Mutating a nanobody against SepF

The target is cell division protein SepF, from environmental samples, possibly a single domain of it: MIVHRAVLDDITGIPDILDWLSDGDIVILEMSRLLTAETELKMAVDKIQSFVEADMAGEVIRLGQSRLLLLPSTFDISEGESFAY

The starting nanobody, numbered sequentially along its chain: QVQLVESGGGLVQAGGSLRLSCAASGFTNRLNNRGWYRQAPGKEREFVAAIDDFGGSTYYADSVKGRFTISRDNAKNTVYLQMNSLKPEDTAVYYCAVGRRFSSLEESDYDYWGQGTQVTVSS

Co-folded model of the target and the binder:
Amino acid sequence: MIVHRAVLDDITGIPDILDWLSDGDIVILEMSRLLTAETELKMAVDKIQSFVEADMAGEVIRLGQSRLLLLPSTFDISEGESFAY
Amino acid sequence: QVQLVESGGGLVQAGGSLRLSCAASGFTNRLNNRGWYRQAPGKEREFVAAIDDFGGSTYYADSVKGRFTISRDNAKNTVYLQMNSLKPEDTAVYYCAVGRRFSSLEESDYDYWGQGTQVTVSS
């Protein structure tokens, strides 16, 4: 199990991030390069959230103003919501 | 576990202003969106405004665009709806809602709802 730190430059980087999560790894994703590209930001976040939360029952957590914490389904957050309430 | 507390409703004359507040507790770190819906007597609940938790995009129903402004204070986990140039047709119960699906404006994607606050605009 690995914690990856990554920067998302554009939506073409998303497949690699999802592969890491499918392996059961954790991703800390820097989104700052997309914050000024509203349409691309929405597309990227929608794809990530759909795969992580809907498809694999993981979690997408905001870290500050520019980062996301992506968790596979095997992790819970002590202060966060889980699917198992 | 999620609780939403609306405040700021009341009676106001046409052309006046009100500011609604929605304080959320019970989750603070998940991606979500927050919105305001309203329901007038005998009508279906309708979308008013929403704001994304990440990136700051805002969305408005055509009927309120230019008059209402949604904003948020993440430190207080609170969303505000500034309502200017109020009209009698804005009279409704206003509901704050929180959904777990980023950028969705579909009512069915909002999982948590407040009890509502009455806004009455007299002519």

All structures and binding outcomes here are computed predictions, not measurements.

1. Were the binder to carry Thr28→Ile, how would it fare against the target? Prediction: likely on par with the starting design, which remains the parent sequence. In CDR1, threonine only grazes the target's Arg62, and isoleucine grazes Arg62 and Glu79. Binder Asp53 adds a backbone hydrogen bond to Arg62, to little effect.

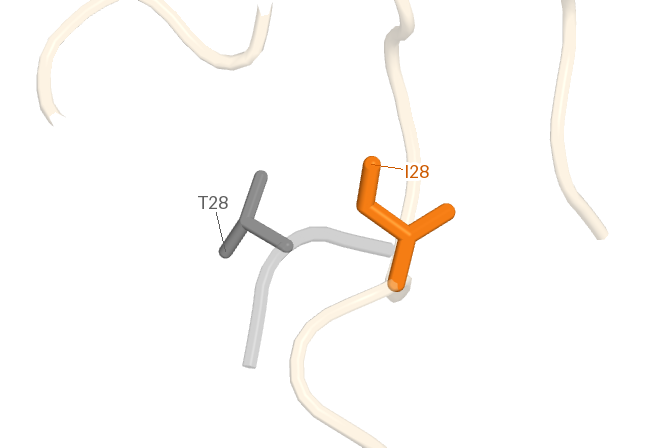
Thr28→Ile, with the old side chain gray and the new one orange; target residues, blue in these close-ups, are too distant to appear. These views use one predicted model apiece and draw its polar contacts as dashes; the text goes by what most predictions agree on, which may be fewer bonds.

2. Is Phe54→His a gain, a loss or a wash? Prediction: a loss. This CDR2 phenylalanine lies against a largely hydrophobic target patch including Met31, Leu35, Leu41, Val45 and Leu68. With histidine, the binder cannot be placed reliably, perhaps because a polar ring suits that patch poorly.

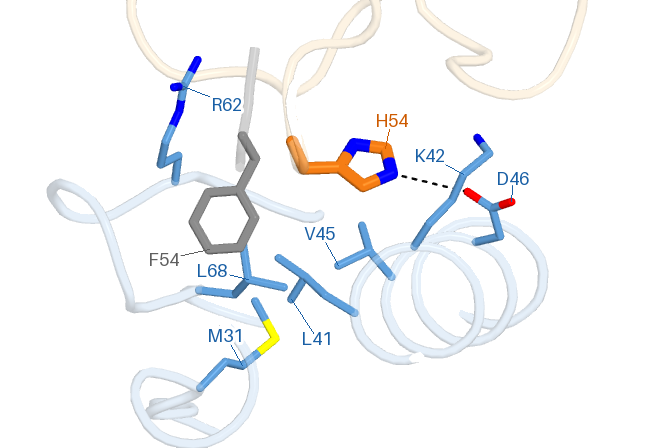
Phe54→His beside target Met31, Leu41, Val45 and Leu68.

3. Would swapping in Arg30→His be an upgrade? Prediction: no, more of a wash. In CDR1, arginine forms a salt bridge with target Glu59 and rests on Ile61, while histidine makes only a hydrogen bond to Glu59. Backbone hydrogen bonds from binder Asn29 to target Arg62 and binder Arg100 to target Gln49 also disappear. A polar link to Glu59 may suffice, but the parent keeps arginine.

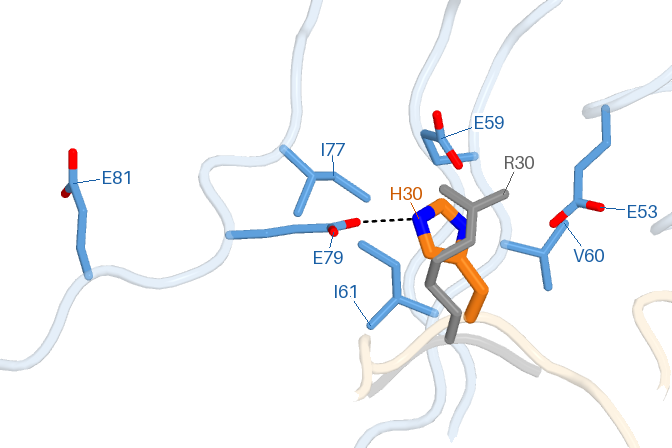
Arg30→His near target Glu59, Val60 and Ile61.

4. What does Arg30→Tyr do to affinity? Prediction: it lowers it. No dependable arrangement emerges to replace arginine's contacts with target Glu59 and Ile61. Tyrosine is bulkier than histidine and cannot carry a positive charge, which may matter beside this acidic residue.

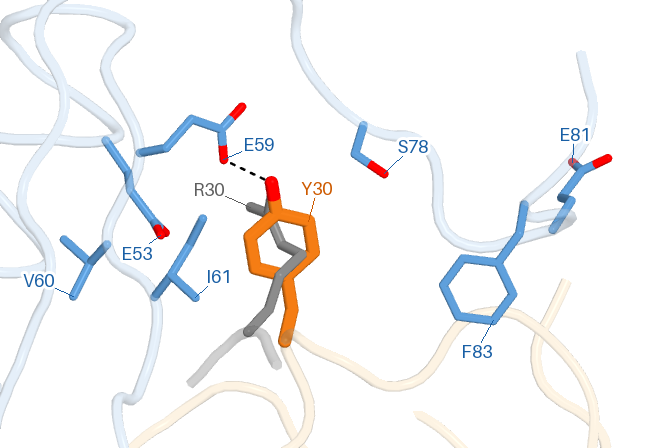
Arg30→Tyr near target Glu53, Glu59 and Ile61.

5. How would Ser108→Glu compare with the parent sequence? Prediction: likely on par, so serine stays. Neither side chain at this CDR3 position makes lasting contact with the target, which may explain why the added charge is tolerated. Elsewhere, binder Asp53 settles against target Arg62.

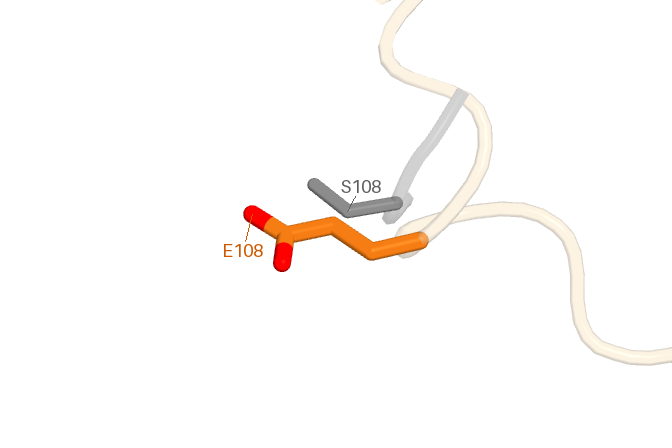
Ser108→Glu, with no target residue close enough to draw.

6. Gain, loss or wash for Phe54→Ala? Prediction: a loss. The binder's position becomes uncertain. Alanine is nonpolar, but its methyl group is probably too small to cover the target surface around Met31 and Leu68 that phenylalanine occupies.

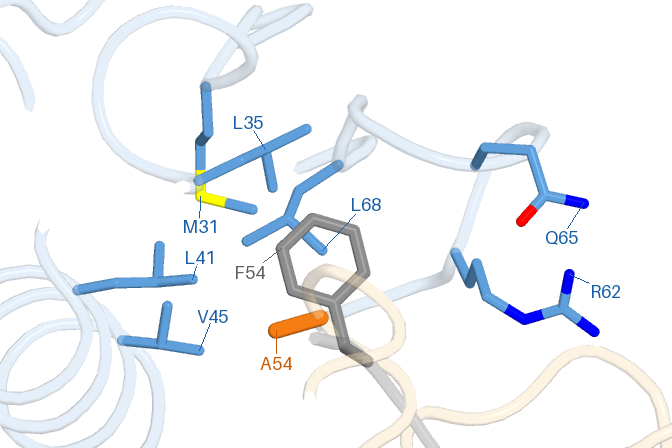
Phe54→Ala among target Met31, Leu35, Leu41 and Leu68.

7. Suppose the binder takes Phe54→Leu. Is that an upgrade? Prediction: yes, and it becomes the parent sequence. Leucine touches less of the target, retaining Met31, Ser66 and Leu68. Target Arg62 gains a hydrogen bond from binder Asn29 to its backbone and packing from binder Asp53, although binder Arg34 brings a like charge close and binder Leu31 leaves target Val60. Given the histidine and alanine results, a medium-sized hydrophobic side chain may seat the loops best.

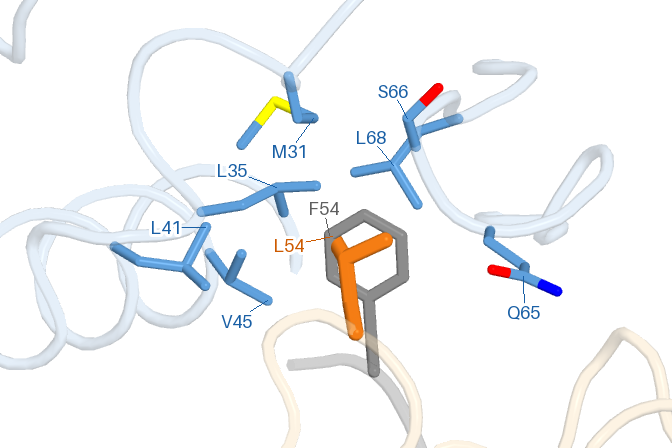
Phe54→Leu with target Met31, Ser66 and Leu68.

8. What does Asp53→Gln + Ser57→Lys do to affinity? Prediction: it lowers it sharply. In the parent's CDR2, Asp53 forms a salt bridge with target Arg62, and Ser57 hydrogen-bonds to target Glu38. The mutant has no trustworthy placement. Removing the charge that pairs with Arg62 is a plausible cause, but this step cannot separate the mutations.

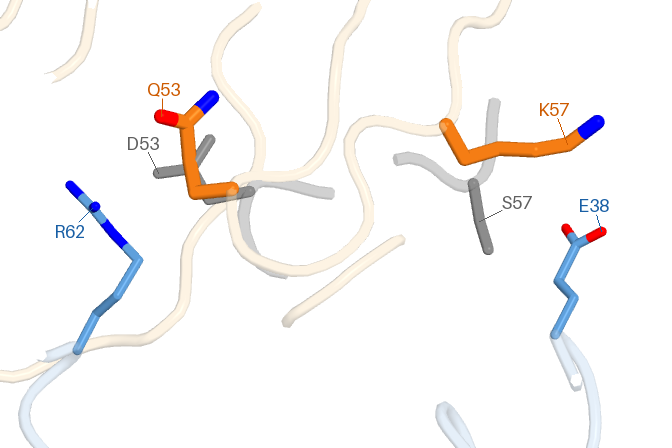
Asp53→Gln + Ser57→Lys beside target Arg62 and Glu38.

9. Were the binder to carry Asp109→Glu, how would it fare? Prediction: likely worse than the parent sequence. This CDR3 aspartate has no persistent target contact, yet lengthening it leaves the complex ill-defined. The contacts do not explain why.

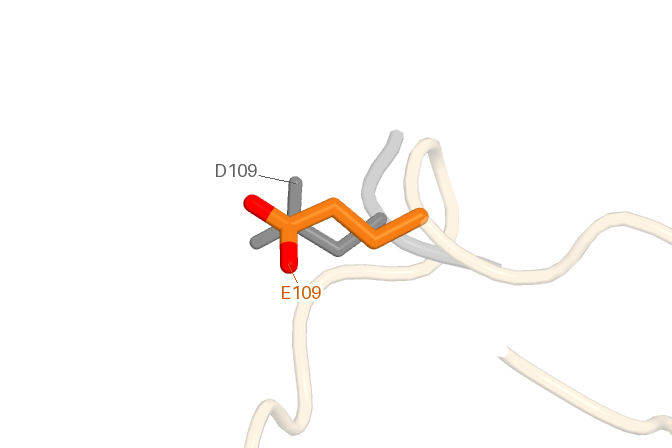
Asp109→Glu, with no target residue in drawing range.

10. Is Asn33→Thr a gain, a loss or a wash? Prediction: a loss. Neither residue at this CDR1 position steadily engages the target. Binder Leu31 regains target Val60, but target Arg62 loses its salt bridge with Asp53 and a hydrogen bond from Asn29. Asn33 may therefore help position its neighbors.

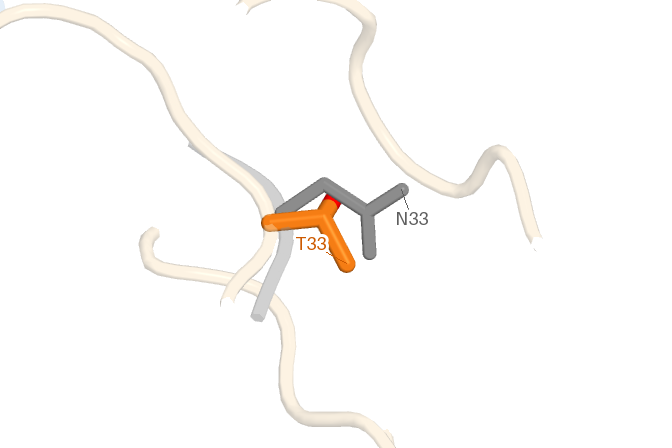
Asn33→Thr, with no target residue near enough to show.

11. Would Asn32→Glu + Phe102→Leu be an upgrade? Prediction: no, a large downgrade. In the parent, Asn32 of CDR1 skims target Gln49 and Arg62, while Phe102 of CDR3 rests on target Val45 and makes a backbone hydrogen bond to Gln49. The mutant yields no convincing complex, and either mutation could be responsible.

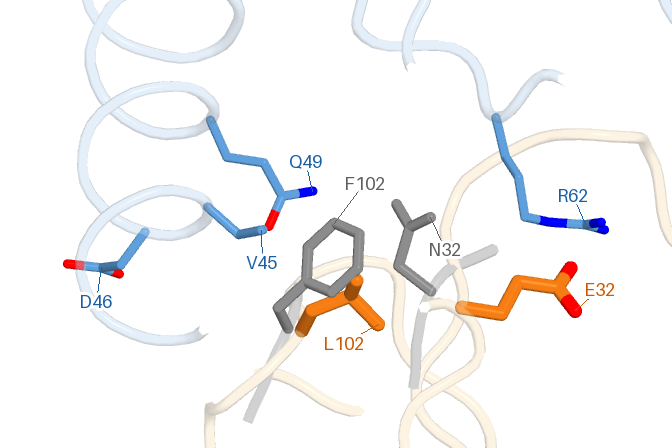
Asn32→Glu + Phe102→Leu near target Val45, Asp46, Gln49 and Arg62.

12. How does Phe27→Lys + Asp53→Glu affect affinity? Prediction: it lowers it. Phe27 in CDR1 covers target Ile61, Ile77 and Glu79, whereas lysine only brushes Glu79. Glu53 still touches target Arg62 but loses the salt bridge despite keeping its charge. Other contacts shift, with binder Tyr59 replacing Ser57 as the hydrogen-bond partner of target Glu38. Lost hydrophobic cover and lost charge pairing could both contribute.

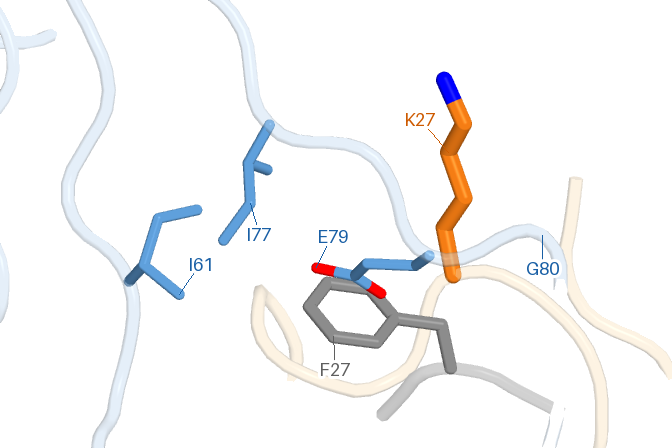
Phe27→Lys beside target Ile61, Ile77 and Glu79.

13. How would Asn32→Tyr + Arg100→Leu fare against the parent sequence? Prediction: likely worse. Tyr32 finds no stable partner. In CDR3, Arg100 forms salt bridges with target Glu53 and Glu59 and a backbone hydrogen bond to Gln49, while leucine merely grazes Gln49. Binder Asp52 gains a salt bridge with target Lys42, but binder Asn29 and Asp53 loosen their hold on target Arg62. Losing the positive charge may matter, though neither mutation is tested alone.

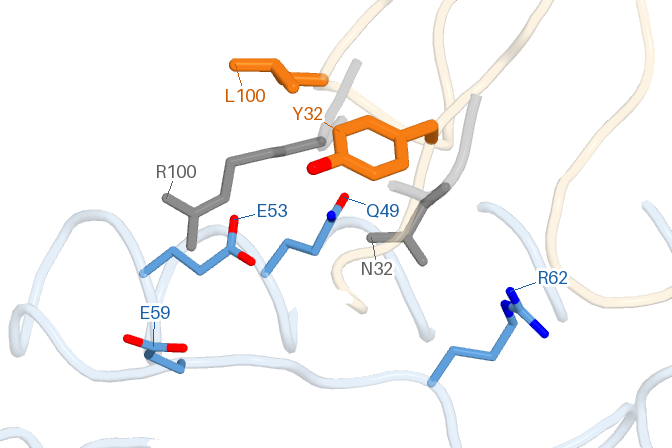
Asn32→Tyr + Arg100→Leu near target Gln49, Glu53, Glu59 and Arg62.

14. Gain, loss or wash for Ser103→Ile? Prediction: a large loss. This CDR3 serine sits against Lys42 on a target helix. With isoleucine, no reliable binding position is found, suggesting little room for a bulky, branched side chain.

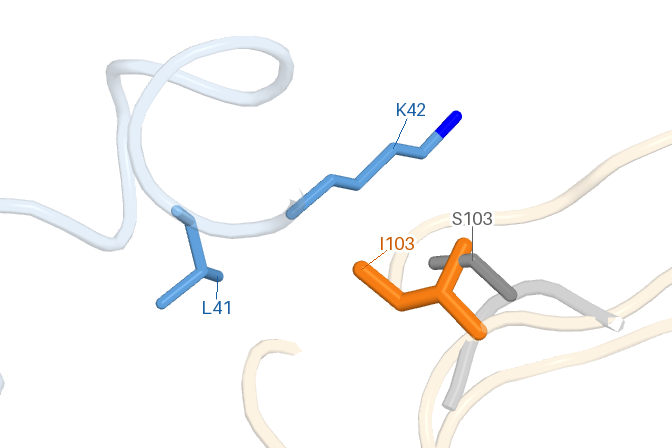
Ser103→Ile beside target Leu41 and Lys42.

15. Would swapping in Phe102→Ile + Ser103→Tyr be an upgrade? Prediction: no, a large downgrade. The parent residues meet target Val45, Gln49 and Lys42, but the mutant cannot be positioned with confidence. Crowding at binder position 103 would fit step 14, although Ile102 may also contribute.

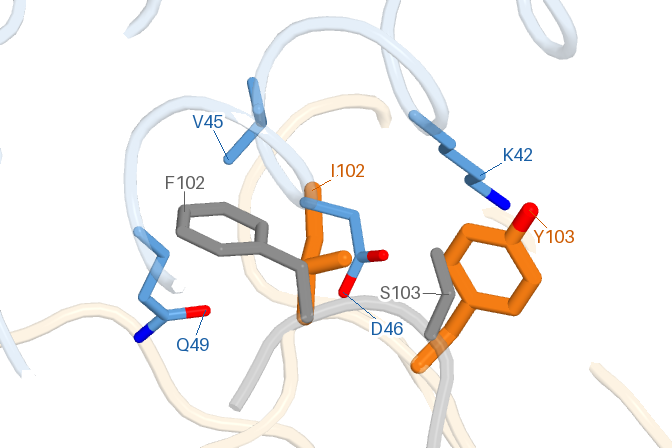
Phe102→Ile + Ser103→Tyr near target Lys42, Val45 and Gln49.

16. What does Ser57→Lys + Phe102→Leu do to affinity? Prediction: it raises it, and both mutations enter the parent sequence. Lys57 replaces serine's hydrogen bond to target Glu38 with a salt bridge. Leu102 keeps target Val45, adds Leu41 and trades a backbone hydrogen bond to Gln49 for one to Lys42. The pair comes out ahead even though binder Leu54 leaves target Met31 and Leu68, and binder Arg100 releases target Glu59. Neither earns sole credit, but the result points to Gln53 and Glu32 as the likelier problems in steps 8 and 11.

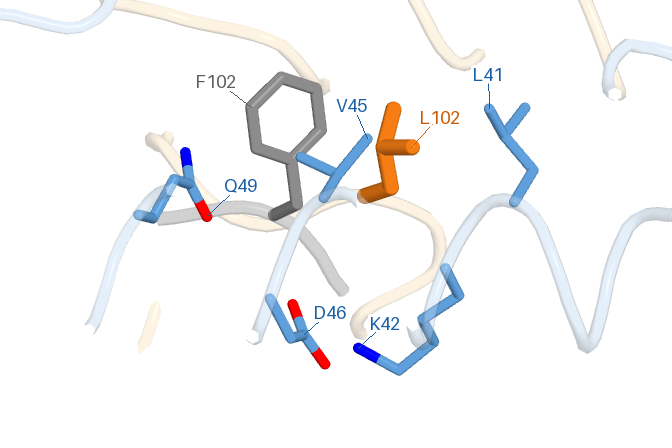
Phe102→Leu beside target Leu41, Lys42, Val45 and Gln49.

17. Were the binder to carry Asn32→Leu, how would it fare? Prediction: likely far better than the parent sequence, which it replaces. Asparagine only skims target Gln49 and Arg62, whereas leucine nestles against Arg62, plausibly along the nonpolar stem of its side chain. A compact hydrophobic residue may fit where charged glutamate and larger tyrosine do not, though those were tried only in pairs and on an earlier parent.

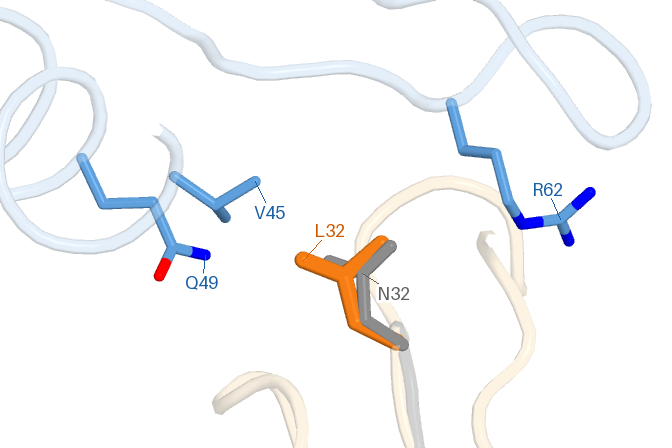
Asn32→Leu near target Val45, Gln49 and Arg62.

The best design carries Asn32→Leu + Phe54→Leu + Ser57→Lys + Phe102→Leu. It is predicted to bind far better than the start, with moderate confidence in its modelled interface: QVQLVESGGGLVQAGGSLRLSCAASGFTNRLLNRGWYRQAPGKEREFVAAIDDLGGKTYYADSVKGRFTISRDNAKNTVYLQMNSLKPEDTAVYYCAVGRRLSSLEESDYDYWGQGTQVTVSS

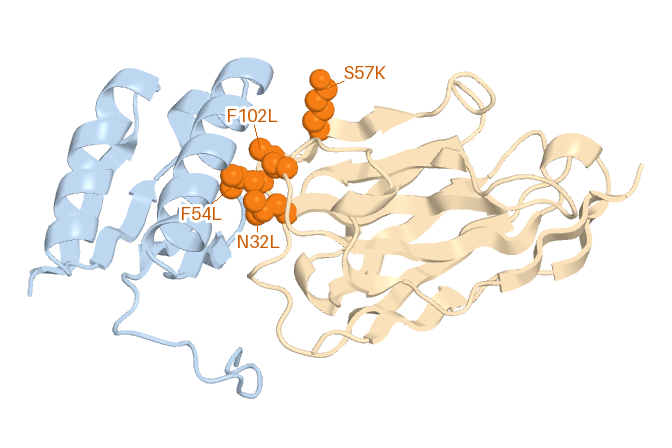
The final complex, with the target pale blue, the binder pale orange and the mutated side chains as orange spheres.

The predictions favor a binder that surrounds target Arg62, with hydrogen bonds from Asn29, packing from Leu32 and a salt bridge from Asp53. They also favor positive side chains facing the target's acidic residues: Arg30 at Glu59 and Glu79, Lys57 at Glu38, and Arg100 at Glu53. Hydrophobic cover comes from binder Phe27 over target Ile61 and Ile77, and from binder Leu102 over target Leu41 and Val45. Binder position 54, which ends up beside target Ser66, does best with leucine, and position 103 appears to need a small residue against target Lys42.

The predictions argue against histidine or alanine at binder position 54, tyrosine at 30 and bulk at 103. Less certainly, because the evidence comes from paired mutations, they discourage replacing Phe27, Asp53 or Arg100, or placing glutamate or tyrosine at 32. Binder Asn33 and Asp109 are also best retained, since even modest changes there are predicted to weaken binding despite their lack of steady target contact.